Mutating a nanobody against the ribonuclease P protein component

The starting design is a 118-residue nanobody, modelled against a helix and a neighbouring strand and loop of the ribonuclease P protein component from the Terrabacteria group. Every structure and outcome here is computed, and none has been confirmed by experiment.

Target sequence: MKKENRLKKNLEIASIVNKRKRVVNNNYIIYYQKSETGKLRIAVSVSKKYGHAFERNKAKRRVRNIMREYVGTIKNYDLVIVVKNVAKEKEYNELKKEIQFLIKIILNKEDGGKNEKQKNS

Starting nanobody: QVQLVESGGGLVQPGGSLRLSCAASGFTFSDNAMNWYRQVPGQGLEWVTSIETDGSTYYADSVKGRFTVSRDNPKSTVSLQMNSLKPEDTGVYYCMALILDSPPPNHWGQGTQVTVSS

Residues are numbered sequentially along each chain, without an antibody numbering scheme. At one end of the target helix, Asn10 meets the binder's Ala33, Asn35 and Leu98, and target Leu11 lies against framework Trp47. At the other end, target Val17 touches the binder's Pro105 and Asn106, while target Asn18 hydrogen bonds with the binder's Tyr37 and Asn106 and rests against its Trp108. The binder's CDR3 loop also reaches target residues Ser45 to Lys48 through Leu100, Asp101 and Pro103. Each candidate is made from the best design so far, called the parent, and compared with it.

Introduced into the binder, L98V gives a predicted affinity that is about unchanged, and the parent stays. Leu98 in CDR3 lies against target Asn10 and Ile13, whereas the shorter valine touches Ile13 and Ala14. Binder Asn106 also gains a hydrogen bond to the backbone of target Ala14. The exchanges appear to balance, suggesting that either aliphatic side chain suits this face of the helix.

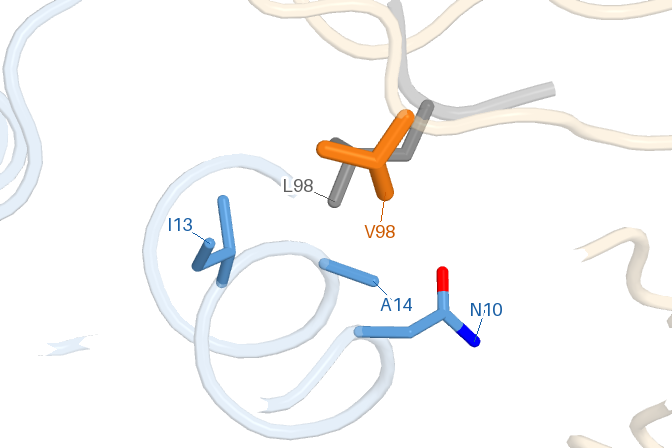
L98V beside target Asn10, Ile13 and Ala14, with the old side chain in gray, the new one in orange and target residues in blue. In every panel, a dashed line is a polar contact in that particular model; the text counts only contacts that most of the models share.

The next candidate carries A33E and P103V, and its predicted binding is far weaker than the parent's. Ala33 in CDR1 originally touches target Asn10, and Pro103 rests on target Ser47 and Val82. The candidate cannot be placed reliably. Glutamate may crowd the helix, or valine may alter a loop shape set by proline, but the effects cannot be separated.

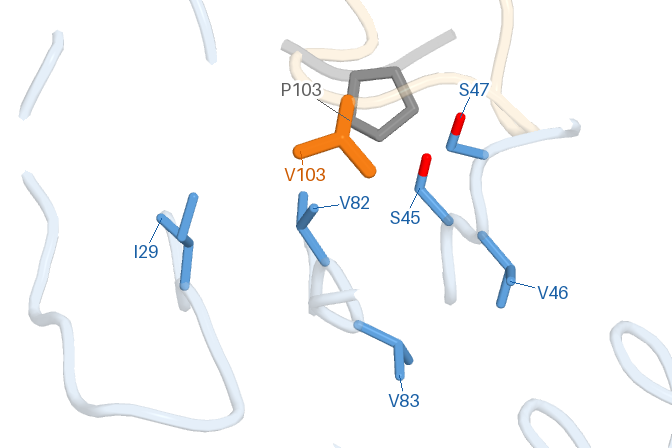
P103V among target Ser45, Val46, Ser47 and Val82.

For N35V, the computed verdict is a large loss. The parent's Asn35, in CDR1, hydrogen bonds to target Asn10, which a valine side chain cannot do. No dependable complex emerges, but this single mutation suggests that the target's amide needs a polar partner here.

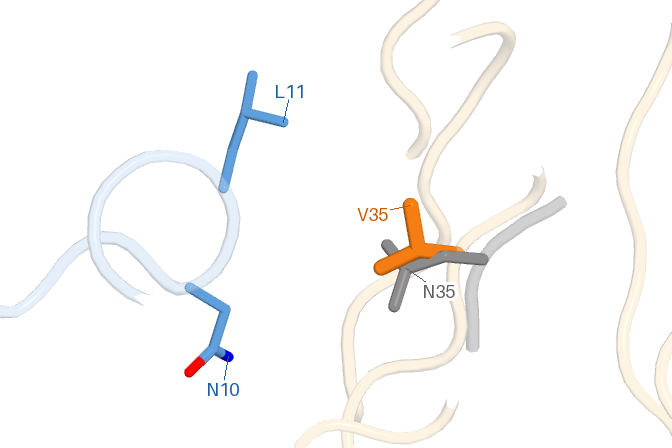
N35V beside target Asn10 and Leu11.

Binding after L98T and N106Q is predicted to be far worse than the parent's. Threonine brings a hydroxyl to where leucine meets target Asn10 and Ile13. Glutamine lengthens a CDR3 side chain that already lies on target Val17 and bonds to Asn18. Either could disturb the fit along the helix, though the candidate's position is too uncertain to tell.

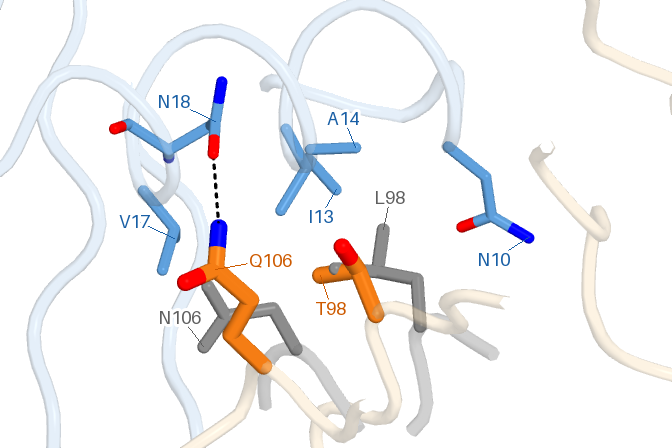
L98T and N106Q with target Asn10, Ile13, Ala14, Val17 and Asn18.

Together, L100F and D101A give a predicted affinity that is severely compromised. In the parent, Leu100 touches target Ile13 and Ser45, and its backbone hydrogen bonds to Ser45 and Val46. Binder Asp101 holds target Lys48 through both a backbone hydrogen bond and a salt bridge. Phenylalanine may be too bulky and alanine removes the charge, but there is no trustworthy structure to show which matters.

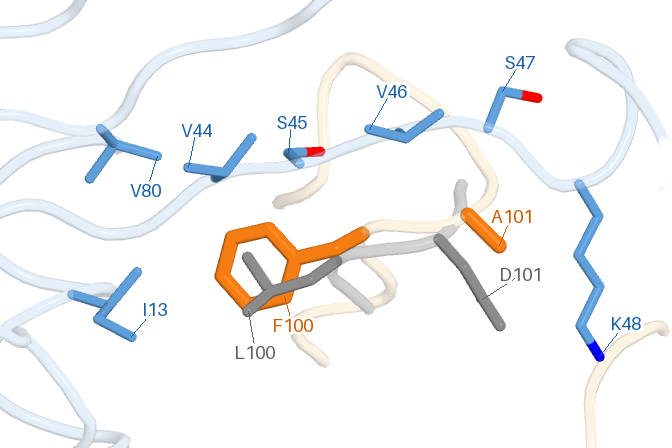
L100F and D101A laid onto the parent's pose, near target Ile13, Ser45, Val46 and Lys48.

The candidate with A33P and P103D is expected to bind far more weakly than the parent. Pro33 still touches target Asn10, but Asp103 trades proline's contacts with target Ser47 and Val82 for a salt bridge to Arg22, and the nanobody shifts. Other contacts appear, including a salt bridge from binder Asp31 to target Lys48, while the binder's backbone bonds to target Ser45 and Lys48 vanish. The new charge pairs apparently cannot make up for the original CDR3 alignment.

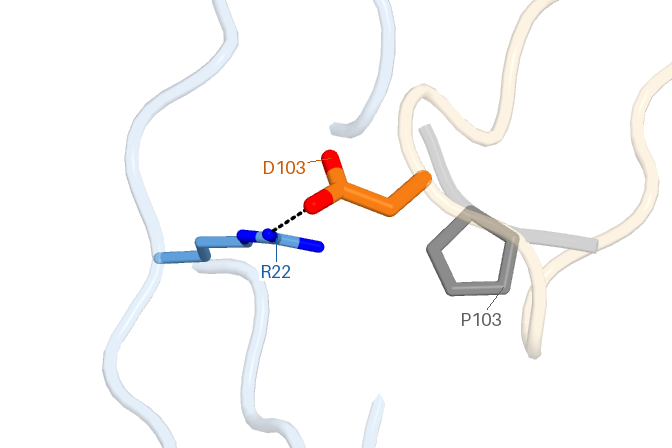
P103D and target Arg22, with the parent laid onto the candidate's pose.

For A33G, the computed verdict is a gain, and this candidate becomes the parent. Without alanine's methyl group, position 33 only grazes target Asn10. However, Glu52 in the binder's CDR2 now lies against that residue and hydrogen bonds to the backbone of target Asn10 and Leu11. Glycine probably gives the room or flexibility for this approach. Backbone NH groups at the start of a helix often lack partners, so a carboxylate suits them well.

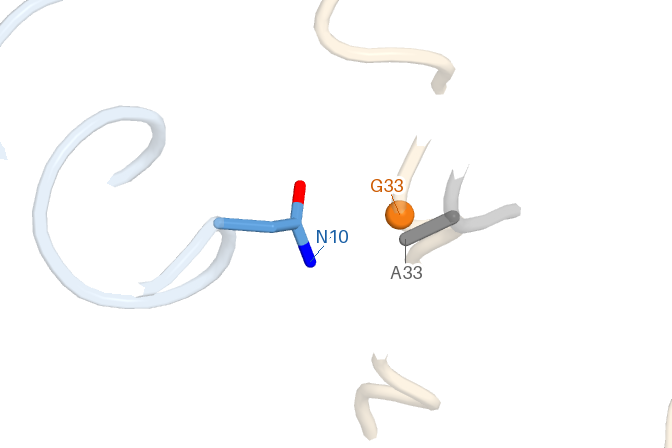
A33G beside target Asn10.

Binding after L100H and N106V is modelled as far worse than that of the new parent, with no clear placement on the target. Histidine puts a polar ring where leucine meets target Ile13 and Ser45. Valine could still touch target Val17 but cannot reproduce asparagine's hydrogen bond to Asn18. Either mismatch could contribute.

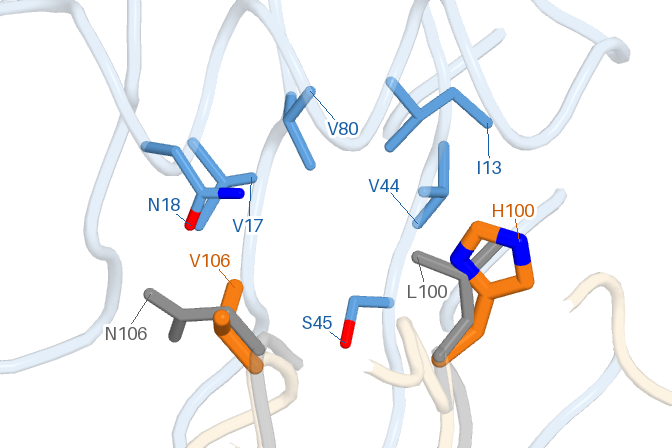
L100H and N106V laid onto the parent's pose, near target Ile13, Val17, Asn18 and Ser45.

Introducing G33E and N106F gives a sharply reduced predicted affinity. Glutamate adds bulk and charge where glycine just brushes target Asn10, and phenylalanine replaces the amide beside target Val17 and Asn18 with a large ring. Crowding at either end of the helix is plausible, although the new contacts cannot be established.

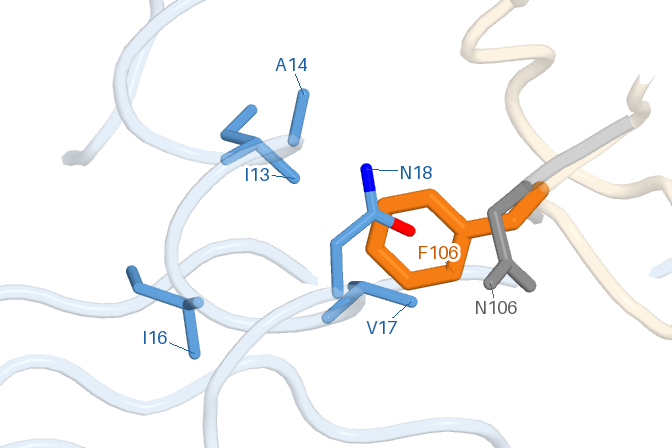
N106F laid onto the parent's pose, near target Ile13, Ala14, Val17 and Asn18.

The next candidate pairs D101V with P103L, and its computed binding is much weaker than the parent's. Valine cannot form aspartate's salt bridge with target Lys48, and leucine replaces the rigid proline lying on target Ser47 and Val82. No reliable arrangement is found, so hydrophobic side chains alone seem insufficient for this part of CDR3.

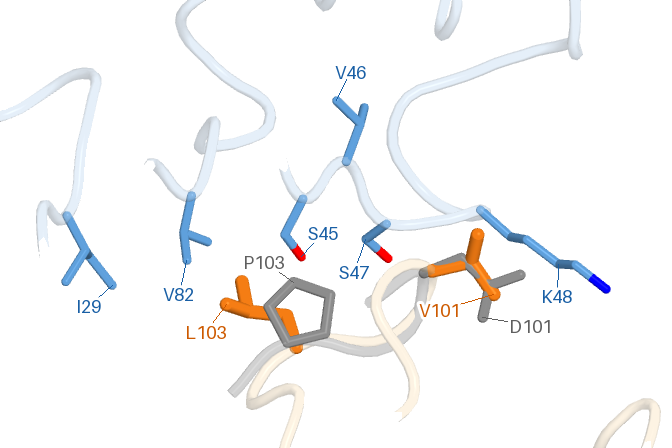
D101V and P103L with target Ser45, Ser47, Lys48 and Val82.

For N106L, the predicted verdict is a loss. Leucine touches target Ala14, Val17 and Asn18 but gives up asparagine's hydrogen bond to Asn18. Binder Tyr37 also loses its bond to that residue, and binder Met96 loses contact with target Ala14. The likely lesson is that broader nonpolar contact does not repay stripping a target amide of its partners.

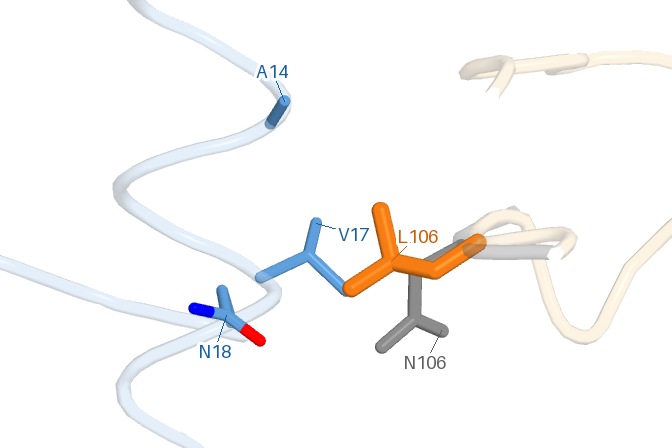
N106L beside target Ala14, Val17 and Asn18.

Binding after N35L and E52F is expected to be far worse than the parent's. Asn35 bonds to target Asn10, while Glu52 touches target Lys9 and Asn10 and bonds to the backbone of Asn10 and Leu11. Neither replacement side chain can hydrogen bond, which may explain why the candidate finds no convincing position.

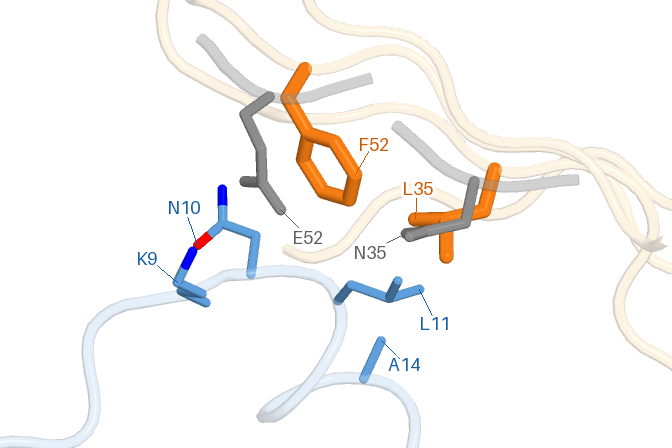
N35L and E52F with target Lys9, Asn10, Leu11 and Ala14.

On its own, G33Y gives a predicted affinity that is greatly diminished. Glycine makes only glancing contact with target Asn10, and with tyrosine the complex cannot be modelled with confidence. Since glycine also outperforms alanine, limited space at this position is the simplest inference.

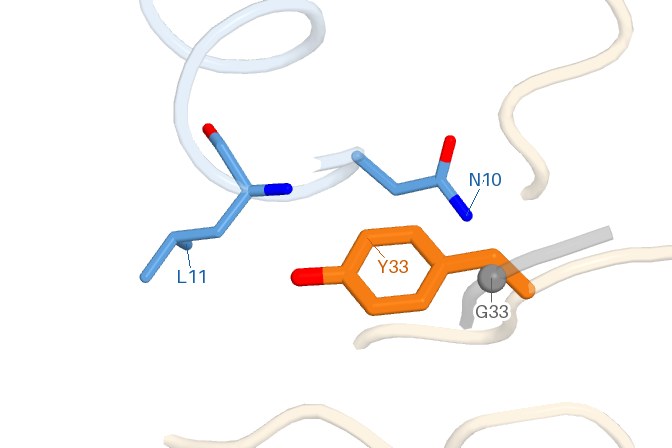
G33Y beside target Asn10 and Leu11.

The candidate carrying S50D and I51V is predicted to bind far more weakly than the parent. In CDR2, Ser50 scarcely reaches target Asn10 and Leu11, and Ile51 only skims Asn10. These slight contacts do not explain so large a loss, and the candidate yields no dependable structure.

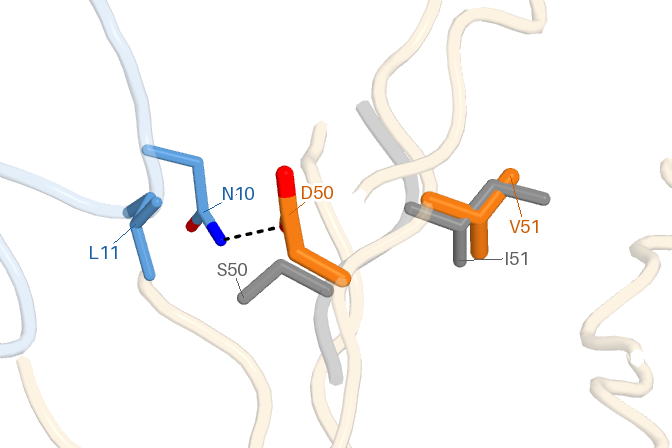
S50D and I51V near target Asn10 and Leu11.

For D101Y, the modelled verdict is a loss. Tyrosine keeps the backbone hydrogen bond to target Lys48 and still lies against it, but the salt bridge disappears. In this parent, a small acidic side chain seems to suit the lysine better than a large neutral ring.

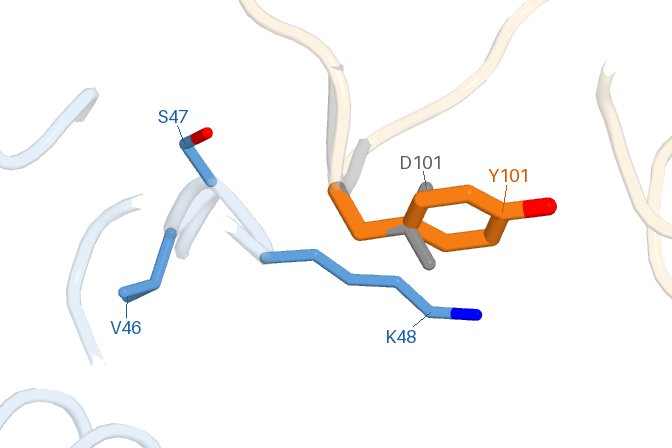
D101Y beside target Val46, Ser47 and Lys48.

Binding after L98V and P103H is predicted to be better than the parent's, and both mutations are carried forward with A33G. Where proline simply rests on target Ser47 and Val82, histidine keeps those contacts, adds Val46, and hydrogen bonds to the Ser45 side chain and the backbone of Ser45 and Ser47. Binder Val98 retains contact with target Ile13 and Ala14 and swaps leucine's packing against Asn10 for a backbone hydrogen bond.

Elsewhere, binder Glu52 gains packing against target Leu11, binder Pro105 leaves target Val17, and binder Asp101 loses its salt bridge, which is therefore dispensable here. Because L98V alone is neutral in the starting design, histidine is the likelier source of the gain, but it is never tested alone and the two may cooperate.

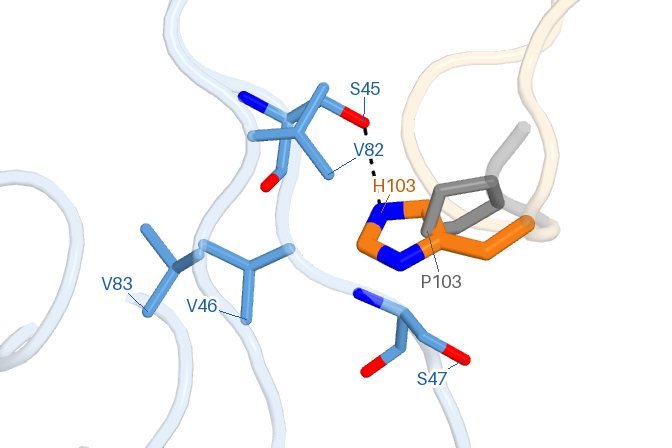
P103H among target Ser45, Val46, Ser47, Val82 and Val83.

Introduced into this parent, L100I and H103I give a much poorer predicted affinity. At 103, isoleucine cannot make histidine's hydrogen bonds to target Ser45 and Ser47. At 100, it moves the side-chain branch next to a backbone that bonds to target Ser45 and Val46. Either could unsettle CDR3, but no credible complex is available to check.

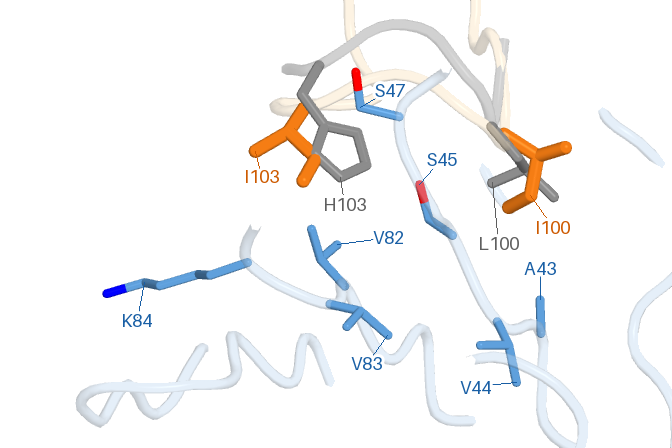
L100I and H103I with target Val44, Ser45, Ser47 and Val82.

The candidate with E52K and S102R has computed binding far weaker than the parent's, and its placement is uncertain. Lysine cannot accept glutamate's hydrogen bonds from the backbone of target Asn10 and Leu11, and it brings positive charge near target Lys9. Arginine replaces a CDR3 serine that hardly contacts target Ser47. Repulsion from this lysine-rich target is plausible for either mutation.

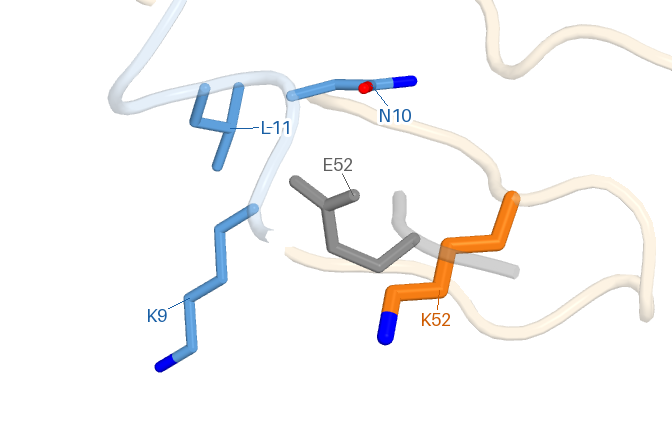
E52K beside target Lys9, Asn10 and Leu11.

The best design overall carries A33G, L98V and P103H. Its predicted binding is far better than that of the starting design, and its interface is modelled with confidence.

Final nanobody: QVQLVESGGGLVQPGGSLRLSCAASGFTFSDNGMNWYRQVPGQGLEWVTSIETDGSTYYADSVKGRFTVSRDNPKSTVSLQMNSLKPEDTGVYYCMAVILDSHPPNHWGQGTQVTVSS

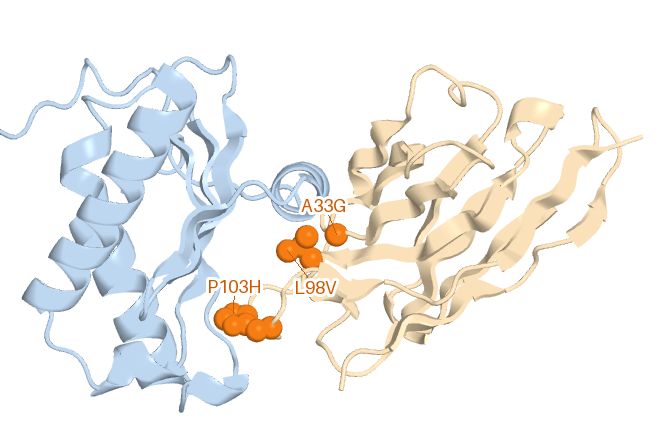
The whole final complex, with the target in pale blue, the binder in pale orange and the changes A33G, L98V and P103H marked by orange spheres.

The predictions favor a binder that offers polar partners at both ends of the target helix and aliphatic contact between them. Around target Asn10 and Leu11, that means glycine at binder position 33, asparagine at 35 and glutamate at 52, supported by Ser50 and Tyr58. Around target Asn18, it means keeping the binder's Tyr37, Asn106 and Trp108. In between, valine or leucine at binder position 98 covers target Ile13.

Along target Ser45 to Lys48, the predictions favor the binder's Leu100 and Asp101 with their backbone hydrogen bonds intact, and a histidine at 103 that both packs and hydrogen bonds. Single mutations argue against bulk at binder position 33, nonpolar replacements at 35 and 106, and tyrosine at 101. Paired mutations warn, less specifically, against replacing Leu100 or Glu52, placing an acid at 50, or putting an acidic or branched aliphatic side chain at 103.